Researcher: A loop methionine of our target, a bacterial Cys-tRNA(Pro)/Cys-tRNA(Cys) deacylase, lies against the first helix of an 80-residue minibinder.

The target is: MDTVRETTSAIKLLEQENIPYTLHSYPTENGPVAAVDVAAYFGYAPERLFKTLVTSDHKGGYYVFCLPAEKRMDLKKAASVVGVKNLQMLKPEIFEELTGYTHGGCSPFGLRTKLPIYVDHSANNWDAIYVSGGKVGYLVEVQPKVLENLVDAQYAEFTK

The starting binder is: DEEELENSQFQEPPEPERLSILIQLLKIRLPILIREYKKHRGSKKKSAKYARQIKRVIALIKKVKPELPEAIRKELEENQ

In silico complex, binder last:
Amino acid sequence: MDTVRETTSAIKLLEQENIPYTLHSYPTENGPVAAVDVAAYFGYAPERLFKTLVTSDHKGGYYVFCLPAEKRMDLKKAASVVGVKNLQMLKPEIFEELTGYTHGGCSPFGLRTKLPIYVDHSANNWDAIYVSGGKVGYLVEVQPKVLENLVDAQYAEFTK
Amino acid sequence: DEEELENSQFQEPPEPERLSILIQLLKIRLPILIREYKKHRGSKKKSAKYARQIKRVIALIKKVKPELPEAIRKELEENQ
């Protein structure tokens, strides 16, 4: 039985807004599991498993990017997408304070600070994608349009 | 380096640890799945659910079989 034992800000938001979603969980007591292995374990196409990353322009701007876990950020493309000169990955020291999530558990849903969110365009190839459920070992399966409709995400090209 | 920072935000394990973590996941989950399958043999729905999960895990194990501890390998082969 995959009953939710611990709620998260992401799950609270999805529940409050009556968003259809499915929670998937897996054990993490022996360390974080590689995304490709999580996908194989559940039987997902790995292209459907998305990571959520946060960047900084060092002028008070922070920008969230959701992309397939198997891809990489292209920071120059990302900077062009959001309209700034430079982006860098957010420093670890401020990540939890800014997002409300620990590393590995960051969801585009329920961020402590309202931040602009961009999603890799490939999300629209699928009827559902998997993003963090707000803690390591939690994945929520949602329709991609939920990102656009619930958290005002924009689709873009920023990967390499 | 930016690649390292990206990996740390998502907690992607480094390659030396990846297989060890996966093996430990399989060690925890497969006996539980087999037990649940045996327990629910009288329910067509539930037994089919667990059988599919077991088949998926077995397929993953075949990919990593030489690296698995012998006890786990024996346990998996007993439930084919």

Modeller: That is the target's M89. Beyond it, a binder loop crosses the target's P32 and A34, and helix 2 runs past its D37 and Y41. All structures and binding outcomes here are computer predictions, not measurements. Each round starts from the parent sequence, the best design so far, and swaps carry forward only when the variant improves on it.

Researcher: Would you expect R29K to help this binder engage the target?

Modeller: No, predicted engagement seems unaffected. In helix 2, R29 rests against the target's Y41 and hydrogen-bonds to it. Lysine keeps the packing without the bond, which suggests that the bond is dispensable.

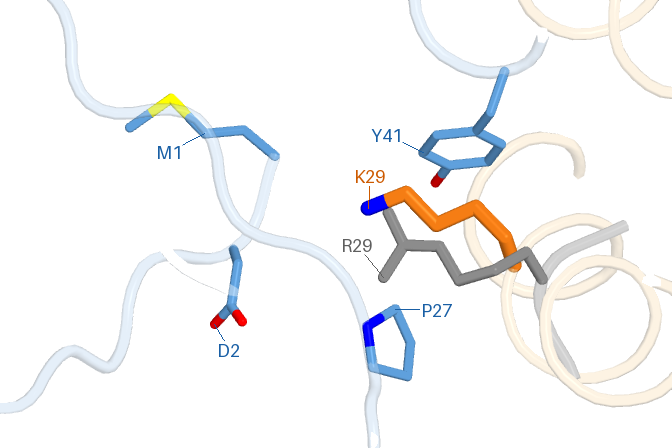
R29K beside target P27 and Y41, with the old side chain gray, the new one orange and target residues blue. Dashes in these pictures mark polar contacts in a single prediction; some don't hold up in repeat predictions, and the text doesn't count them.

Researcher: Is the binder improved by R18Q?

Modeller: It appears not; predicted binding worsens sharply. R18, in helix 2, lies over the target's A34 and forms a salt bridge with its D37. The variant has no reliable pose, plausibly because neutral glutamine cannot replace that charge pairing.

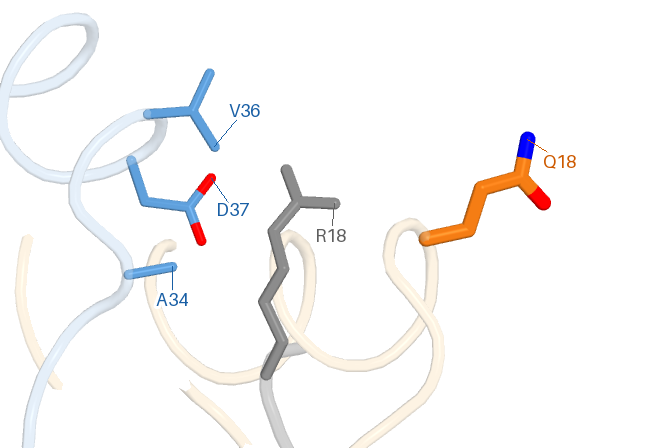
R18Q overlaid on the parent's pose, near target A34, V36 and D37.

Researcher: Relative to the parent sequence, do E3D, E6Q, L22K and R29K together make a tighter or a looser binder?

Modeller: Much looser, as modelled. In helix 1, E3 and E6 pair with the target's R72, and E6 also with its K51. In helix 2, L22 and R29 meet target D37 and Y41. The variant cannot be placed with confidence, and no single swap can be blamed.

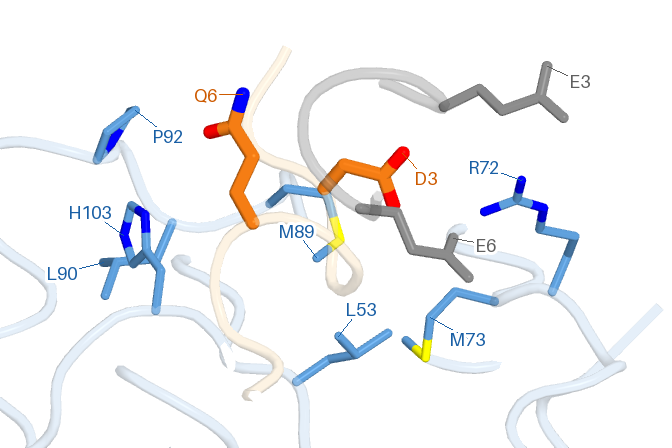
E6Q and E3D overlaid on the parent's pose, near target R72, M73 and M89.

Researcher: Would you expect E2R, N7K, P13A and R29Q to help?

Modeller: No, they should greatly hinder engagement. The original residues meet the target's M89, R72, P32 and Y41, respectively. The new contacts are uncertain, but added positive charge near target R72 may be repelled, and losing proline may loosen the binder's loop.

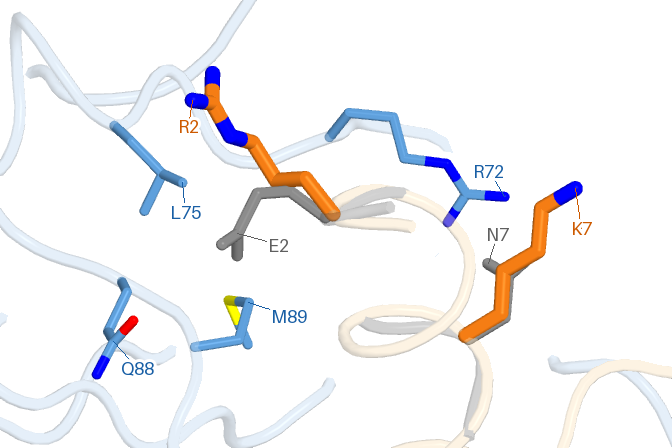
E2R and N7K near target R72, L75, Q88 and M89.

Researcher: Is the binder improved by R18H?

Modeller: It appears not; computed binding is far weaker, with no dependable pose. Histidine is shorter than arginine and mostly uncharged, so, like glutamine, it probably cannot sustain the salt bridge to target D37.

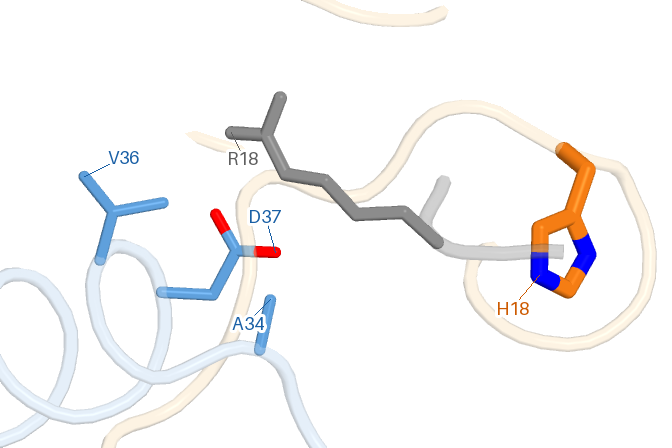
R18H overlaid on the parent's pose, near target A34, V36 and D37.

Researcher: Is the variant with E6Q, S8A, Q9N and F10A tighter or looser than the parent sequence?

Modeller: Much tighter in the prediction, and it becomes the parent sequence. All these swaps lie in helix 1. Q6 gives up the salt bridges to target K51 and R72 but keeps its hydrogen bond to the target's M73 backbone. A8 and N9 bond through their backbones to target H103, and N9 retains the bond to the target's V54 backbone. A10 loses phenylalanine's packing against target A35, K51 and A69. Smaller side chains may let the helix seat better, though the credit belongs to the set.

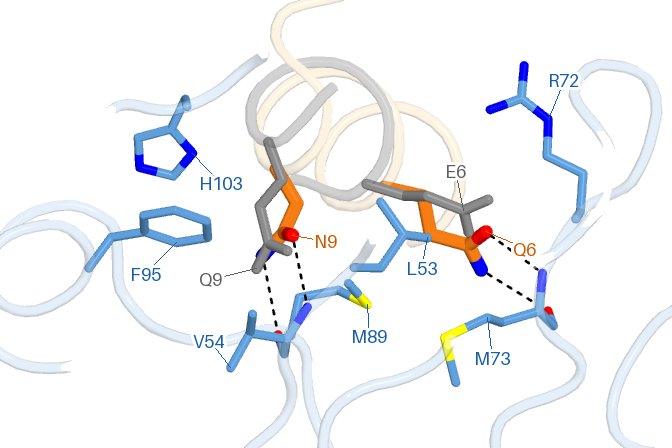
Q9N and E6Q among target L53, V54, M73, M89 and H103.

Researcher: Would you expect E3W, Q6I, Q24H and L25Q to help engagement?

Modeller: No, they should hinder it severely, and no trustworthy pose emerges. Tryptophan cannot reproduce E3's salt bridge to target R72, nor isoleucine Q6's bond to target M73. In helix 2, histidine may disturb Q24's bond to target N30, while L25Q puts a polar group against the target's P27, V33 and Y41. Any of these could contribute.

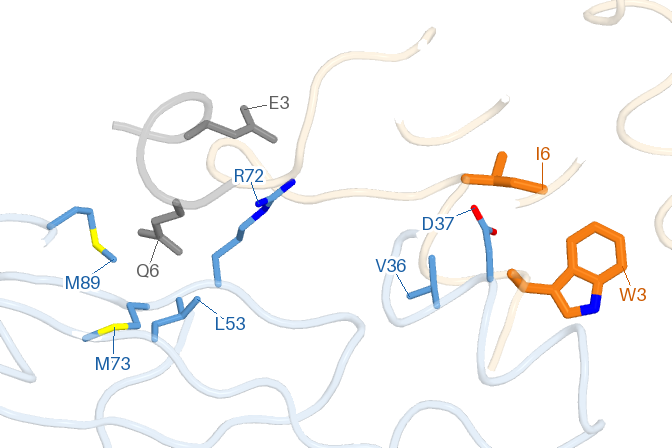
Q6I and E3W overlaid on the parent's pose, near target L53, R72, M73 and M89.

Researcher: Is the binder improved by E12R, R18H, L25K and L26I?

Modeller: It appears not; predicted binding falls steeply, leaving the pose unresolved. E12, in the loop, bonds to the target's A35 backbone, while L26 only grazes the target. R18H was already damaging alone, and reversing E12's charge or putting a charge on L25's nonpolar patch may add to that.

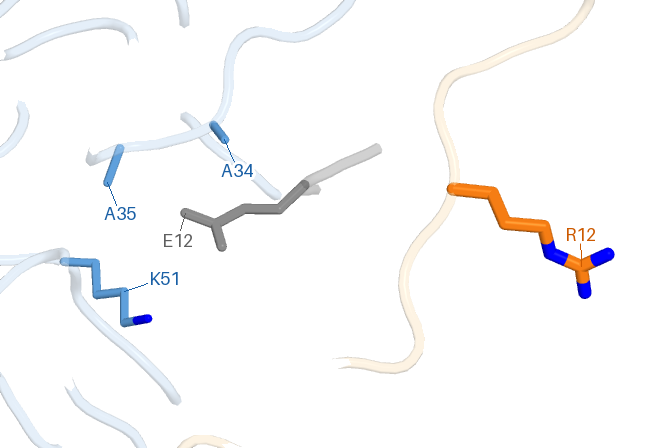
E12R overlaid on the parent's pose, near target A34, A35 and K51.

Researcher: Does L22K alone give a tighter or a looser binder?

Modeller: Far looser, by prediction. L22 leans on the target's D37, so lysine might seem an attractive partner, yet the variant finds no convincing pose. Perhaps it loses leucine's snug fit or crowds the binder's R18, which already pairs with that aspartate.

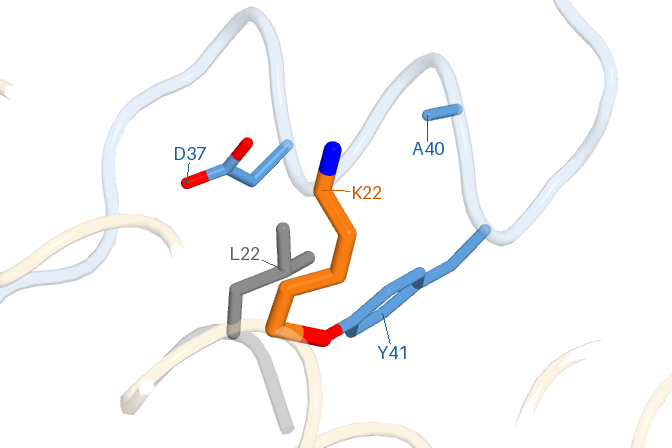
L22K beside target D37, A40 and Y41.

Researcher: Would you expect P66I to help the binder engage?

Modeller: Yes, it should help, and it joins the parent sequence. Neither residue at this helix 3 position makes lasting contact with the target, and the binder's Q24 loses its bond to target N30, so the contacts don't explain the gain. Replacing proline might benefit the binder's own fold.

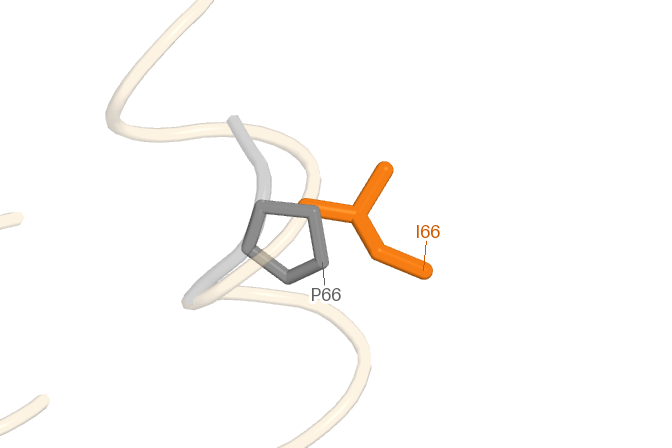
P66I, with no target residue close enough to be drawn.

Researcher: Is the binder improved by Q6V, N7Q, A8N and R56I?

Modeller: It appears not; modelled binding worsens greatly, and the pose shifts. V6 touches only target M89, while Q7 leaves target R72 and takes over the bond to the M73 backbone. N8 lacks A8's bond to target H103, and I56, in helix 3, lacks R56's bond to the target's A40 backbone. Moving the glutamine along may pull helix 1 out of register.

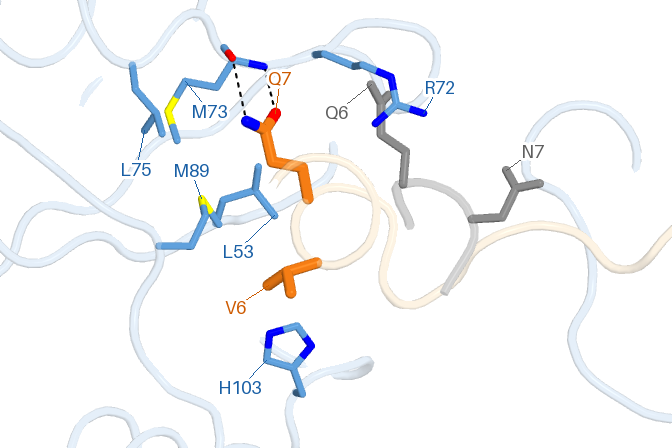
N7Q and Q6V near target L53, R72, M73 and M89, with the old binder overlaid on the new pose.

Researcher: Against the parent sequence, is the E3W, L22Y, Q24L and R29I variant tighter or looser?

Modeller: Predicted to be much looser. The replaced residues lie against the target's R72, D37, N30 and Y41, respectively, all bearing charged or polar groups. Bulkier or greasier partners may suit them poorly, but without a credible pose the cause stays open.

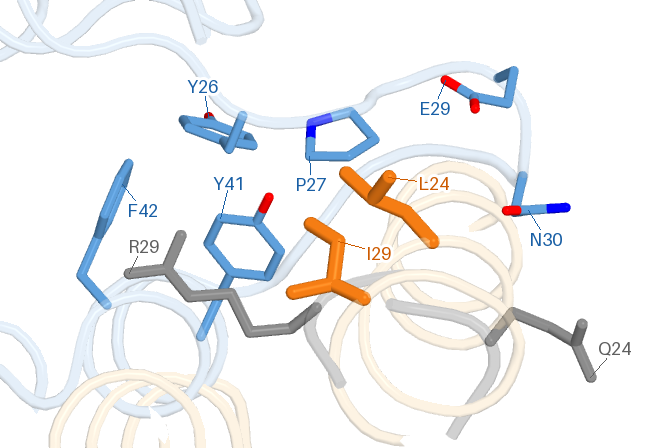
R29I and Q24L overlaid on the parent's pose, near target P27, N30 and Y41.

Researcher: Would you expect A10G to help?

Modeller: No, it should hinder engagement. A10 only brushes the target's L53 and G104, and glycine makes no stable contact. Nearby, the binder's L5 and Q6 gain contacts, but its A8 loses the bond to target H103 and its N9 comes off target L53. Glycine's flexibility may unsettle the end of helix 1.

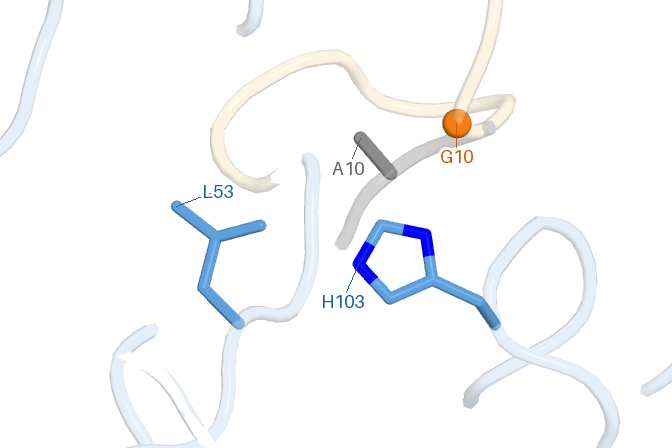
A10G beside target L53 and H103.

Researcher: Is the binder improved by I21N?

Modeller: It appears not; expected binding drops a long way. I21, in helix 2, sits against the target's loop at G31 and P32. Asparagine still touches G31 but trades the packing on P32 for a hydrogen bond to its backbone. Nonpolar coverage of that proline seems worth more than the bond.

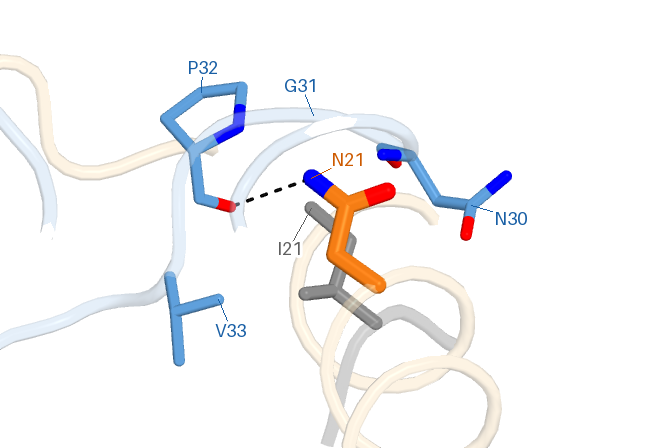
I21N beside target N30, G31, P32 and V33.

Researcher: Do N9E, E12I, R29F and Q53N make it tighter or looser?

Modeller: Far looser, as computed, with no settled pose. The binder's N9, E12 and R29 bond to the target backbone at V54, A35 and Y41, while Q53, in helix 3, hardly reaches the target. Glutamate cannot donate a hydrogen bond as asparagine does, and the nonpolar replacements offer no equivalent bonds, so several losses may combine.

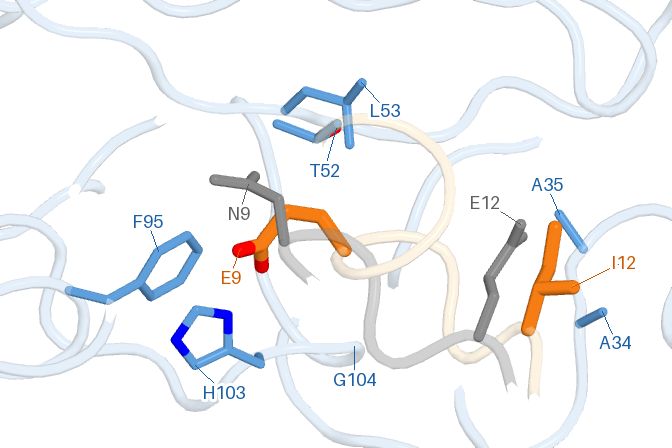
N9E and E12I overlaid on the parent's pose, near target A34, A35, L53 and H103.

Researcher: Would you expect E12N, P13R, R18E and L25K to help?

Modeller: No, they should strongly hinder engagement. The binder's E12 and P13 cover the target's P32 to A35 stretch, and L25 covers its P27 and Y41. The new arrangement is uncertain, but R18E would set a negative charge against target D37, and the new arginine and lysine would bring charge to nonpolar contacts.

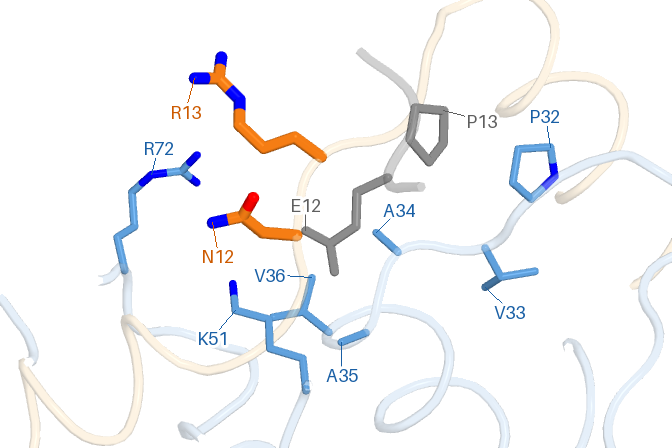
P13R and E12N overlaid on the parent's pose, near target P32, V33, A34 and A35.

Researcher: Is the binder improved by E2D, E3D, N9Q and A10I?

Modeller: It appears not; predicted binding is about the same. D2 and D3 stay against target L75 and R72, and D3 adds a salt bridge to target K160. Q9 keeps the bond to the target's V54 backbone and I10 reaches its K51, but binder positions 8 and 9 lose their bonds to target H103. Gains and losses may cancel.

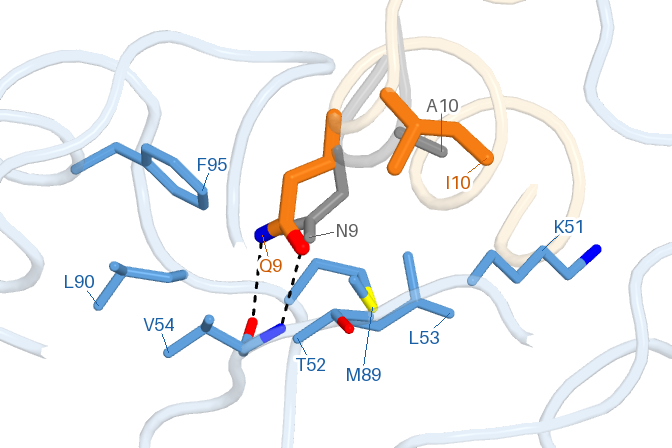
N9Q and A10I among target K51, V54, M89 and F95.

Researcher: Which design comes out best overall?

Modeller: The one carrying E6Q, S8A, Q9N, F10A and P66I. It is predicted to bind far better than the start, with a confidently modelled interface.

Its sequence is: DEEELQNANAQEPPEPERLSILIQLLKIRLPILIREYKKHRGSKKKSAKYARQIKRVIALIKKVKIELPEAIRKELEENQ

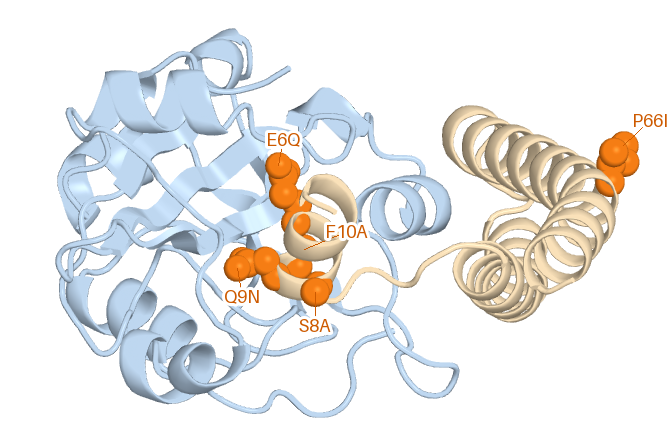
The final complex, with the target pale blue, the binder pale orange and side chains that differ from the start as orange spheres.

Researcher: What does this target want from a binder?

Modeller: The clearest evidence, from single swaps, concerns helix 2. The predictions favor arginine at binder position 18 to pair with target D37, leucine at 22 beside it, and isoleucine at 21 over target P32. Position 29 accepts arginine or lysine against target Y41. Away from the interface, isoleucine is preferred to proline at 66.

Grouped swaps suggest, less firmly, amide side chains at binder positions 6 and 9 to bond to the target backbone at M73 and V54 while resting on M89. They also favor keeping the binder's A8, E12, P13 and L25.

The predictions argue against removing the binder's positive charge at 18, or placing asparagine at 21, lysine at 22 or glycine at 10. Here, a new hydrogen bond or a nearby opposite charge does not necessarily repay lost packing.